Target, a low-complexity protein from Acidiphilium: MDDRDQTESVIAIHRNAHNLRGARLHQVDFSRAIGRKSVVTRAVFNDCNFDFAELADARLPGCDLARCRFREADLGGVDFTDADLSGGDFTEAITTGMALAGADVRGGDLGALNLLALASFARLKITQSQGDGLLQALRIDLHPDPAG

Starting minibinder: SEEIVGFVEFLLNAAMNKLKYAEKKEFTDTTRNSVKILIQVLEDSIKELEEDEEVDKEELEEMKKDLEEIIKMFEKLDKKKKKKKKQ

Co-folded model of the target and the binder:
Amino acid sequence: MDDRDQTESVIAIHRNAHNLRGARLHQVDFSRAIGRKSVVTRAVFNDCNFDFAELADARLPGCDLARCRFREADLGGVDFTDADLSGGDFTEAITTGMALAGADVRGGDLGALNLLALASFARLKITQSQGDGLLQALRIDLHPDPAG
Amino acid sequence: SEEIVGFVEFLLNAAMNKLKYAEKKEFTDTTRNSVKILIQVLEDSIKELEEDEEVDKEELEEMKKDLEEIIKMFEKLDKKKKKKKKQ
Repeated sequence: MDDRDQTESVIAIHRNAHNLRGARLHQVDFSRAIGRKSVVTRAVFNDCNFDFAELADARLPGCDLARCRFREADLGGVDFTDADLSGGDFTEAITTGMALAGADVRGGDLGALNLLALASFARLKITQSQGDGLLQALRIDLHPDPAG
Repeated sequence: SEEIVGFVEFLLNAAMNKLKYAEKKEFTDTTRNSVKILIQVLEDSIKELEEDEEVDKEELEEMKKDLEEIIKMFEKLDKKKKKKKKQ
């Protein structure tokens, strides 16, 4: 039995992605795109380049942005609630004010992401090593558990 | 449908911005290929919106007009690029 039992509005987005099969946004160069305050929900952008993009205060909840590159992009205040940002690259991006509640950033390079500067991060999905990096970015010294 | 409208508006802006940048700088093969993909996706998405009775027809006509402008600009740049390669 297929575990993808989809009966919600996500099915509509999934069906739209199927309708755009082959034209699905894969490996598209959006570098320097201007999308400040844009509203795009549950869209699919896989392996796309957003380097230097100006996306401040855009609303991109539920978007599938797996393996997208955002090097030096302005992502300030972007709503990525529940977005798939796995495998992404945020090197030198402006990330202050982003909403990351429910987002998935596993497998990616988080750049200088600062948890204290985010608008939200409840249920943010990270790897253990990314967690260590986030604490180190806050200048919290990590030490091994004491030997018993 | 509202999700498709926001998607289309973003893609229209992105395609136009890429073409304006290419007009001032260089129409690279990467930009050419990306804009070709955007045009294909936009054509398919707008056709889907035409079949959606809840979509504002004036907004849809604006999207069609924007896409026509993008296609014209793309063809102008693409023609220039082909001439340069033959010389």

Every structure and binding outcome here is computed, not measured.

## Mutant 1

Problem: Would p.Ile4Gln with p.Ala14Met improve the starting binder, our first parent?

Solution: Probably not; predicted binding is far worse, so neither is kept. In helix 1, binder Ala14 rests on target Phe30, while methionine also reaches Ala33 and Phe50. Gln4, replacing a residue without steady contacts, only grazes target Leu20. The longer side chain at 14 may crowd the interface.

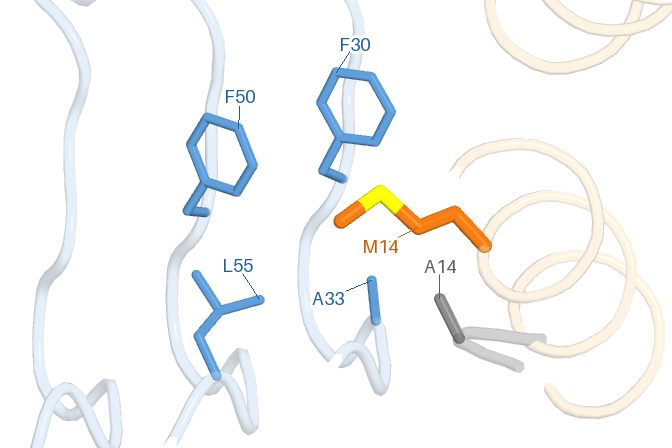
p.Ala14Met beside target Phe30, Ala33 and Phe50, with the old side chain gray, the new one orange and target residues blue. In every panel, a dashed line is a polar contact in that particular model; the discussion ignores those that don't recur across predictions.

## Mutant 2

Problem: Does the p.Glu3Gln, p.Phe10Leu mutant gain or lose predicted affinity?

Solution: It loses heavily and is dropped. In the parent, Glu3 forms a salt bridge with target Arg42, and Phe10 lies against target Phe30, Val40, Phe45, Phe50 and Leu55. The mutant has no reliable pose; losing the charge, the ring or both could be responsible.

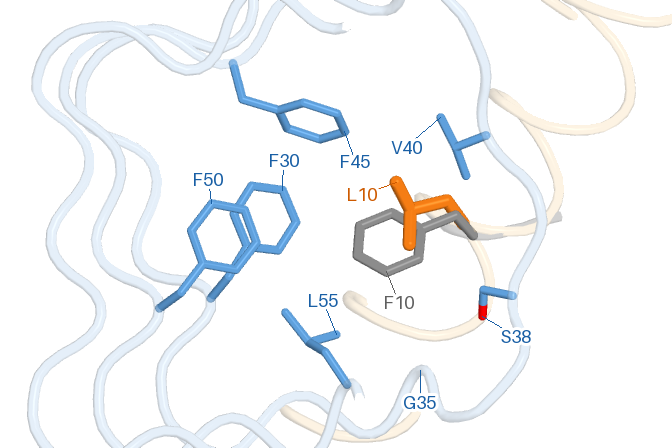
p.Phe10Leu overlaid on the parent's pose, near target Phe30, Val40 and Phe45.

## Mutant 3

Problem: What is the predicted binding outcome of p.Leu38Ile with p.Ser45Asn?

Solution: An improvement, making this the new parent. In helix 2, Ile38 covers target Val28 and Phe30 just as leucine did. Asn45 brushes target Ala23, where serine had no steady partner. These small differences do not clearly explain the gain.

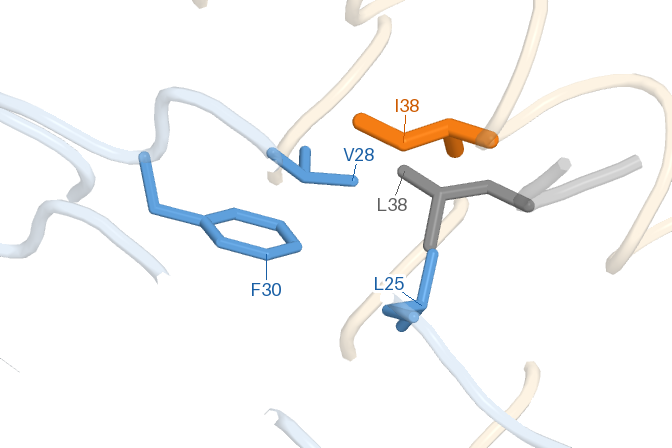
p.Leu38Ile beside target Leu25, Val28 and Phe30.

## Mutant 4

Problem: Is p.Leu11Tyr with p.Ile37Glu likely to make the binder stickier?

Solution: No, likely far less sticky; the parent stays. Binder Leu11 sits against target Leu25 and Phe30, and binder Ile37 against target Val28. The mutant cannot be placed with confidence. A bulky, hydroxyl-bearing ring and a negative charge both seem poor partners for this greasy surface.

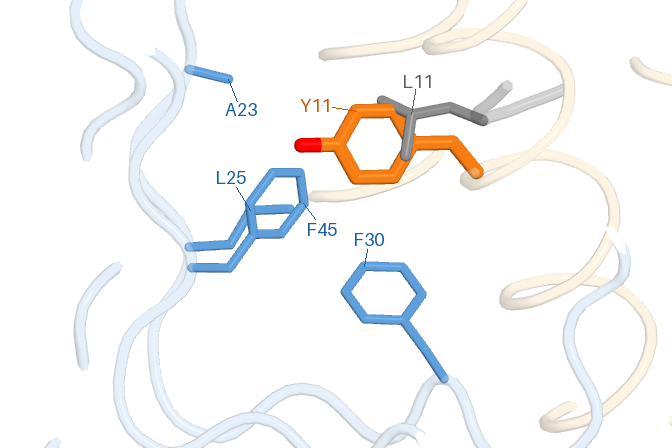
p.Leu11Tyr beside target Leu25, Phe30 and Phe45.

## Mutant 5

Problem: For predicted binding, is p.Ser1Asn with p.Gly6Phe an upgrade or a downgrade?

Solution: A downgrade, so both are discarded. Binder position 1 makes no steady contact either way. Gly6 skims target Val39 and Val40, whereas phenylalanine presses on Val39. The binder shifts and its Glu3 gains a hydrogen bond to target Thr41, perhaps because the ring needs room.

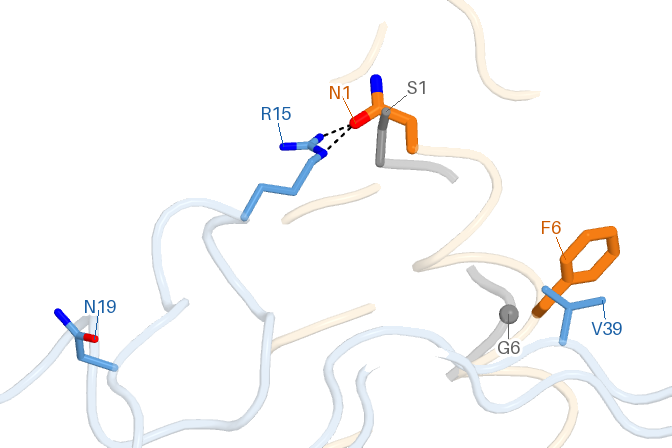
p.Gly6Phe and p.Ser1Asn with target Arg15, Asn19 and Val39.

## Mutant 6

Problem: Would p.Asn13His with p.Val41Leu make the binder better?

Solution: Probably not; it looks far worse in the prediction and is rejected. The parent's Asn13 hydrogen-bonds to the backbone of target Ile34, and its Val41 meets target Leu25 on a strand. No dependable pose emerges, possibly because larger replacements disturb these close fits.

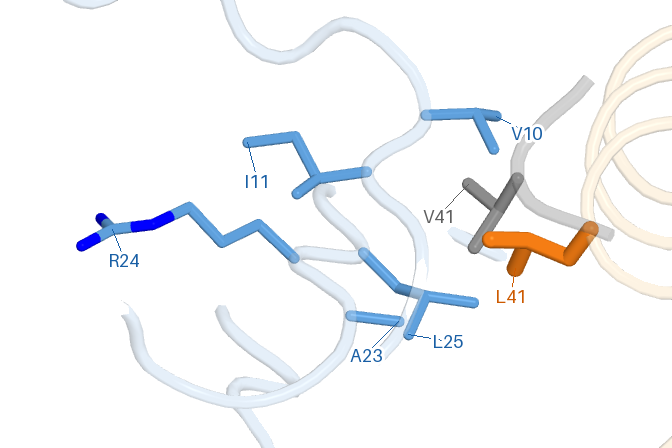
p.Val41Leu near target Ala23, Arg24 and Leu25.

## Mutant 7

Problem: Does p.Lys18Ile with p.Gln40Lys gain or lose predicted affinity?

Solution: It gains, and becomes the parent. Binder Lys18 had a salt bridge to target Asp29 and hydrogen bonds to Ser31; isoleucine trades these for contact with Phe30. Position 40 has no steady partner before or after. Binder Phe10 also gains target Gly35, and binder Asn45 bonds to the target's Gly22 backbone. Burying hydrophobic surface may outweigh polar bonds that compete with water, though neither mutation is tested alone.

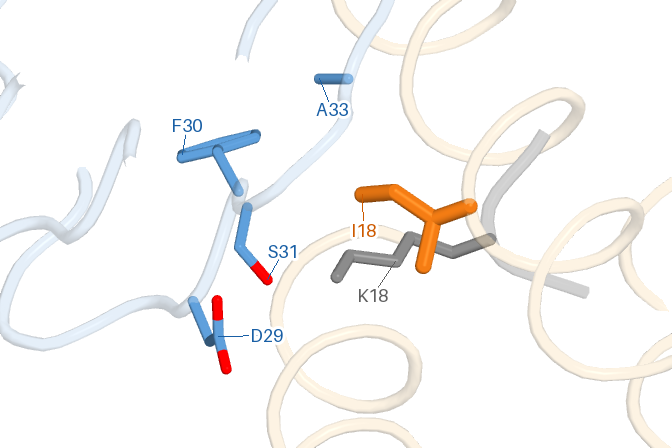
p.Lys18Ile beside target Asp29, Phe30 and Ser31.

## Mutant 8

Problem: What binding outcome is expected from p.Phe10Ala with p.Val41Ala?

Solution: A large reduction; the parent stands. Binder Phe10 nestles against target Gly35, Val40 and Phe45, but alanine only grazes Ser38 and Val40. Ala41 scarcely reaches target Leu25, which valine covered. Both truncations probably leave hydrophobic space unfilled.

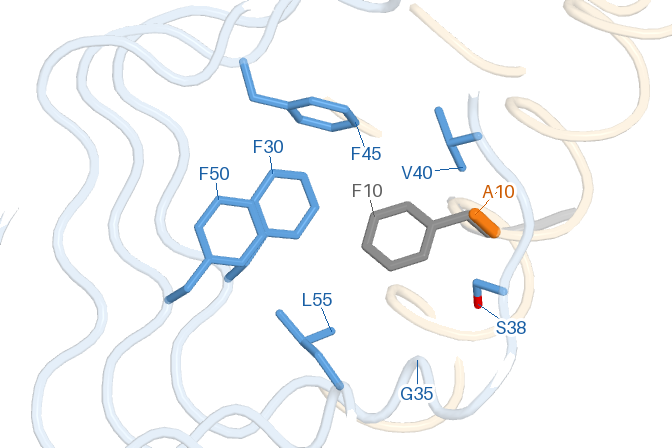
p.Phe10Ala near target Gly35, Ser38, Val40 and Phe45.

## Mutant 9

Problem: Is p.Gly6Leu with p.Phe10Val likely to make the binder stickier?

Solution: No, likely much less sticky, and it is set aside. Leucine adds bulk where binder Gly6 skims target Val39 and Val40, while valine removes the ring that meets target Phe45. The pose is uncertain, but crowding at one site and a gap at the other are plausible.

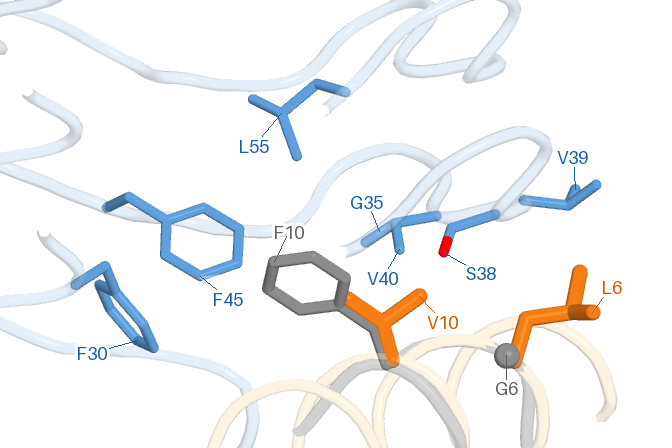
p.Phe10Val and p.Gly6Leu overlaid on the parent's pose, near target Val39, Val40 and Phe45.

## Mutant 10

Problem: Is p.Leu11Ile with p.Ala14Phe a predicted upgrade or downgrade?

Solution: A steep downgrade, so neither carries forward. Ile11 keeps target Leu25 but exchanges Phe30 for Phe45. Phe14 extends beyond alanine's partner, target Phe30, to Ala33, Ile34, Gly35, Phe50 and Leu55, while binder Phe10 loses Gly35. The new ring may compete with its neighbor for space.

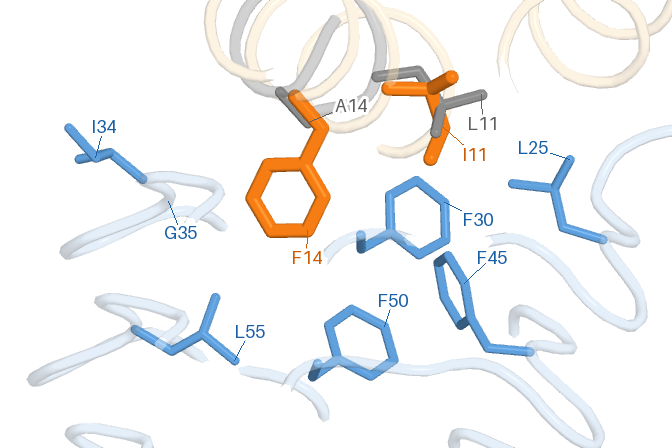
p.Ala14Phe and p.Leu11Ile among target Leu25, Phe30, Gly35 and Phe50.

## Mutant 11

Problem: Would p.Tyr21Arg with p.Asn45Leu make the binder better?

Solution: Probably not; modelled binding is far weaker, and the parent remains. Binder Tyr21 lies against target Arg32 and hydrogen-bonds to it; arginine bonds to the Ser31 backbone instead. Leu45 loses asparagine's hold on target Gly22. The binder shifts, shedding contacts with target Ala23, Phe30 and Ile34. Repulsion between the arginines may contribute.

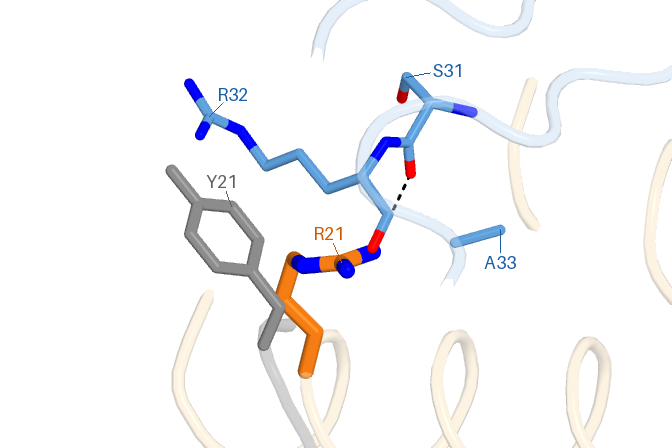
p.Tyr21Arg beside target Ser31, Arg32 and Ala33.

## Mutant 12

Problem: Does p.Phe10Val with p.Ile18Lys gain or lose predicted affinity?

Solution: It loses a great deal and is dropped. Lys18 restores the polar bonds to target Asp29 and Ser31, but Val10 keeps only Val40 of the ring's target partners. The pose moves, breaking binder Glu3's salt bridge to target Arg42. The restored bonds apparently cannot offset these losses.

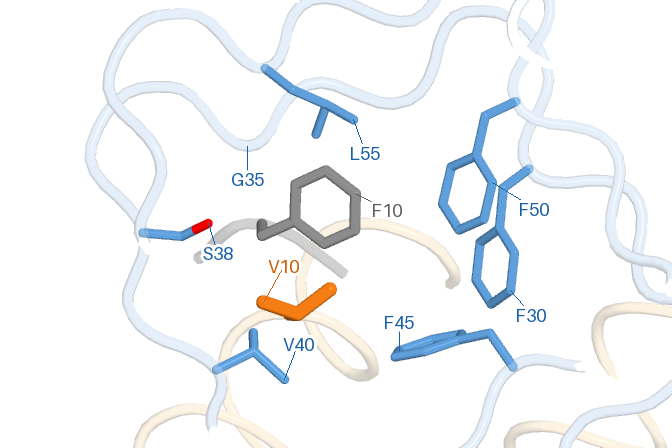
p.Phe10Val near target Gly35, Val40 and Phe45.

## Mutant 13

Problem: What is the predicted binding outcome of p.Asn17Ile with p.Val41Trp?

Solution: A large reduction, leaving the parent in place. Binder Asn17 touches target Ile34, and binder Val41 touches target Leu25. The mutant has no trustworthy pose. Tryptophan may be too big for valine's place, although the isoleucine could also be responsible.

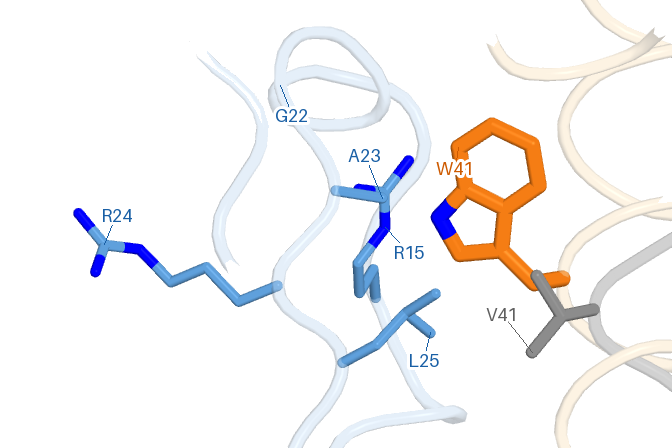
p.Val41Trp near target Ala23, Arg24 and Leu25.

## Mutant 14

Problem: Is p.Phe7Trp with p.Phe10His likely to make the binder stickier?

Solution: No, likely far less sticky; both are rejected. Binder Phe7 spans target Ala23, Leu25, Val40, Ala43 and Phe45, sharing the patch with binder Phe10. No convincing pose is found. Aromaticity alone seems insufficient: tryptophan is larger, and histidine smaller and more polar.

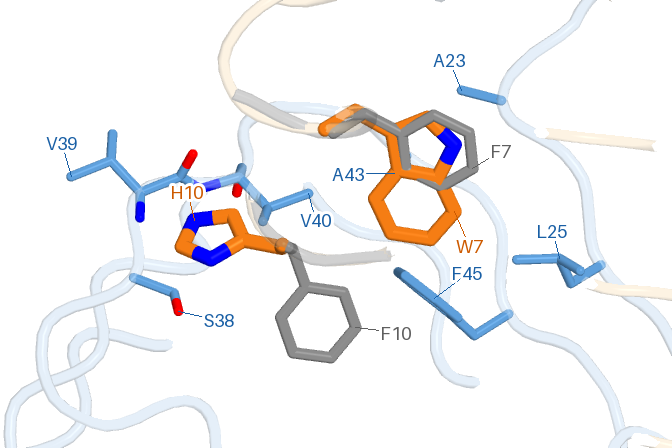
p.Phe7Trp and p.Phe10His overlaid on the parent's pose, near target Leu25, Val40 and Phe45.

## Mutant 15

Problem: For predicted binding, is p.Phe7Gln with p.Asn45Leu an upgrade or a downgrade?

Solution: Neither; it is a sideways move, and the parent stays. Gln7 gives up target Leu25, Val40 and Phe45 but hydrogen-bonds to the backbones of Ala23 and Thr41. Leu45 swaps asparagine's bond for packing against target Gly22 and Ala23. The new contacts may balance the lost ones. Leu45 is tolerated here, which casts suspicion on Arg21 in mutant 11.

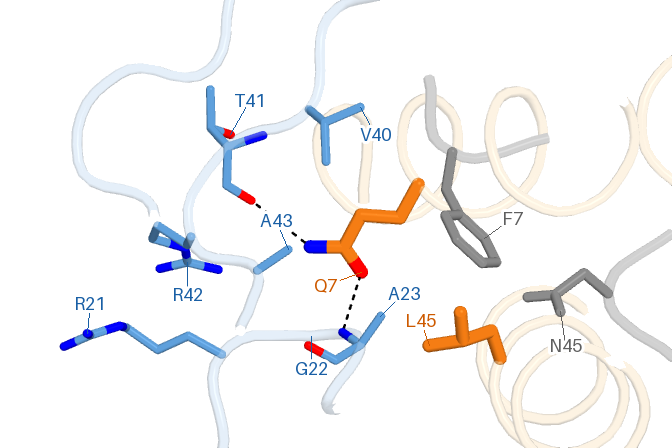
p.Phe7Gln and p.Asn45Leu beside target Gly22, Ala23, Thr41 and Ala43.

## Mutant 16

Problem: Would p.Phe10Tyr with p.Ile37Val make the binder better?

Solution: Probably not; predicted binding is far worse, so neither is kept. Tyr10 retains target Gly35, Val40 and Phe45, and Val37 retains target Val28, so the contacts do not explain the drop. Burying a hydroxyl or losing a methyl group might be costly.

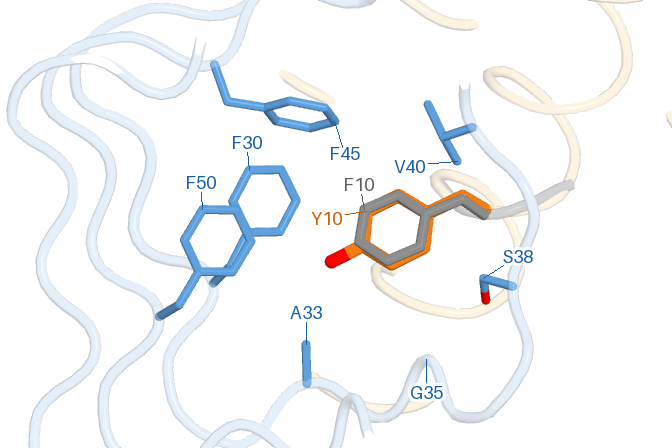
p.Phe10Tyr among target Gly35, Val40 and Phe45.

## Mutant 17

Problem: Does p.Glu3Leu with p.Ala14Gly gain or lose predicted affinity?

Solution: It loses sharply and is discarded. Leu3 touches target Thr41 but cannot form the salt bridge to Arg42. Gly14 loses target Phe30 and only brushes Ala33. The binder shifts, and helix 2 lets go of target Leu25 and Gly22. Glycine may also destabilize helix 1.

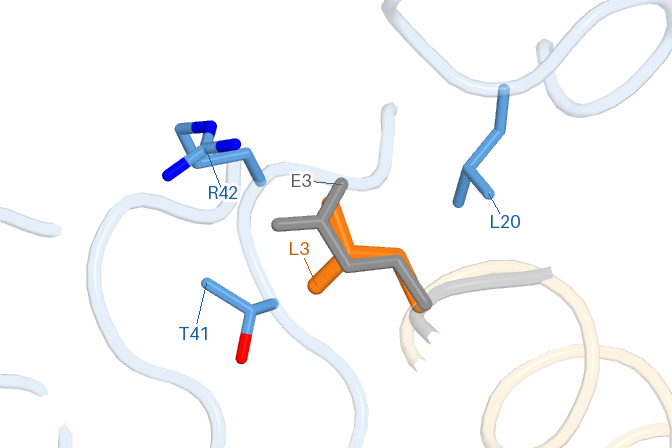
p.Glu3Leu near target Leu20, Thr41 and Arg42.

## Mutant 18

Problem: What binding outcome is expected from p.Ala14Phe with p.Thr30Asn?

Solution: A large reduction; the parent holds. Asn30 keeps threonine's contact with target Asp29 and adds a hydrogen bond. Phe14 again reaches past target Phe30 to Phe50 and Leu55, while binder Phe7 loses target Val40 and binder Asn17 loses target Ile34. A second drop with a different companion mutation suggests the ring is too bulky.

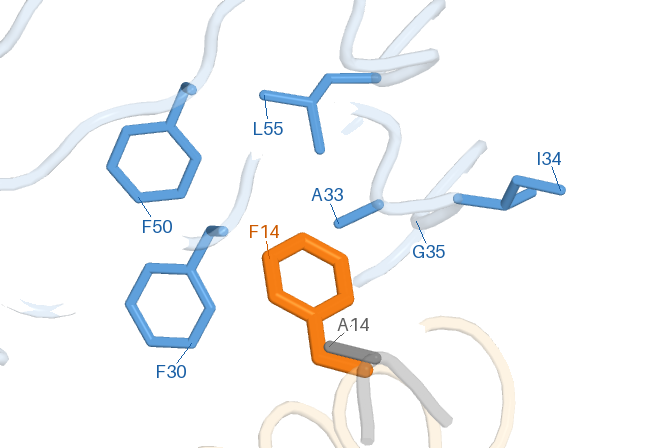
p.Ala14Phe among target Phe30, Ile34, Phe50 and Leu55.

## Mutant 19

Problem: Is p.Asn17Ser with p.Asp44Ala likely to make the binder stickier?

Solution: Yes, likely stickier, and both are kept. Ser17 preserves asparagine's contact with target Ile34 and adds a hydrogen bond to its backbone. Binder Phe10 gains target Ser38. Position 44 has no steady contact either way, though alanine generally favors helices. Either mutation could contribute.

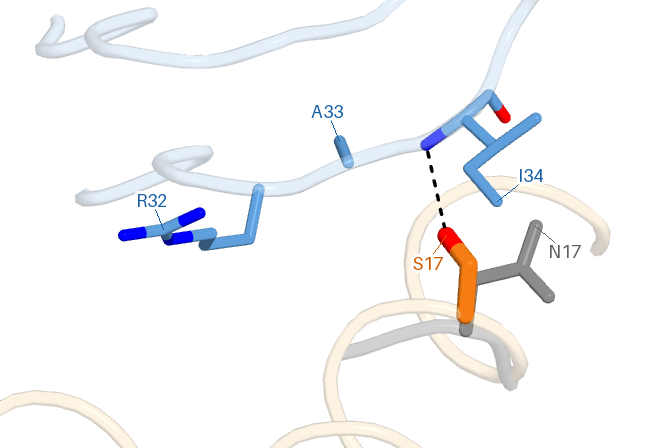
p.Asn17Ser beside target Arg32, Ala33 and Ile34.

## The resulting design

Mutant 19 is the best overall, with a confidently modelled interface and far better predicted binding than the start. It carries p.Asn17Ser, p.Lys18Ile, p.Leu38Ile, p.Gln40Lys, p.Asp44Ala and p.Ser45Asn.

Final sequence: SEEIVGFVEFLLNAAMSILKYAEKKEFTDTTRNSVKIIIKVLEANIKELEEDEEVDKEELEEMKKDLEEIIKMFEKLDKKKKKKKKQ

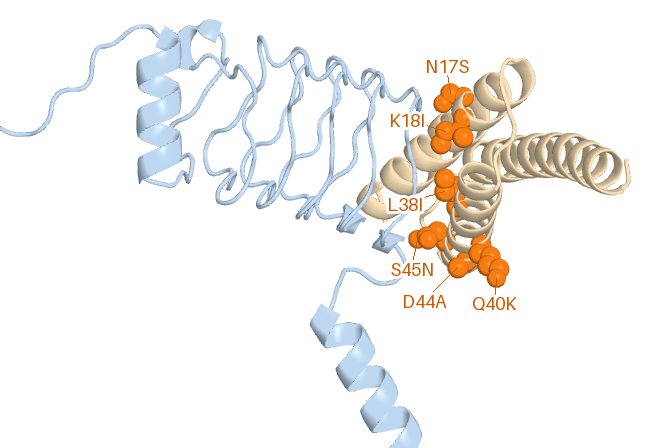
The final complex, with the target pale blue, the binder pale orange and side chains changed from the start as orange spheres.

## What the predictions favor

Mutations always come in pairs, so single-position preferences are inferences. The predictions favor a closely fitted hydrophobic center. Binder Phe10 meets target Val40 and Phe45, and every mutant replacing it fares far worse. Leu11, a small Ala14, Ile18 and Ile38 surround target Phe30, while Ile37 covers Val28 and the medium-sized Val41 covers Leu25. Binder Phe7 extends this patch, although glutamine with backbone hydrogen bonds does about as well when paired with Leu45.

Around the edge, the favored design pairs binder Glu3 with target Arg42, Tyr21 with Arg32, and Thr30 and Ser34 with Asp29. Its short polar Ser17 and Asn45 bond to the target backbone at Ile34 and Gly22.

The predictions argue against bulk at binder positions 6 and 14, glycine at 14, resizing Val41, removing Glu3's charge, and placing new charges against target Val28 or Arg32. Extra contacts appear to help only when the existing fit survives.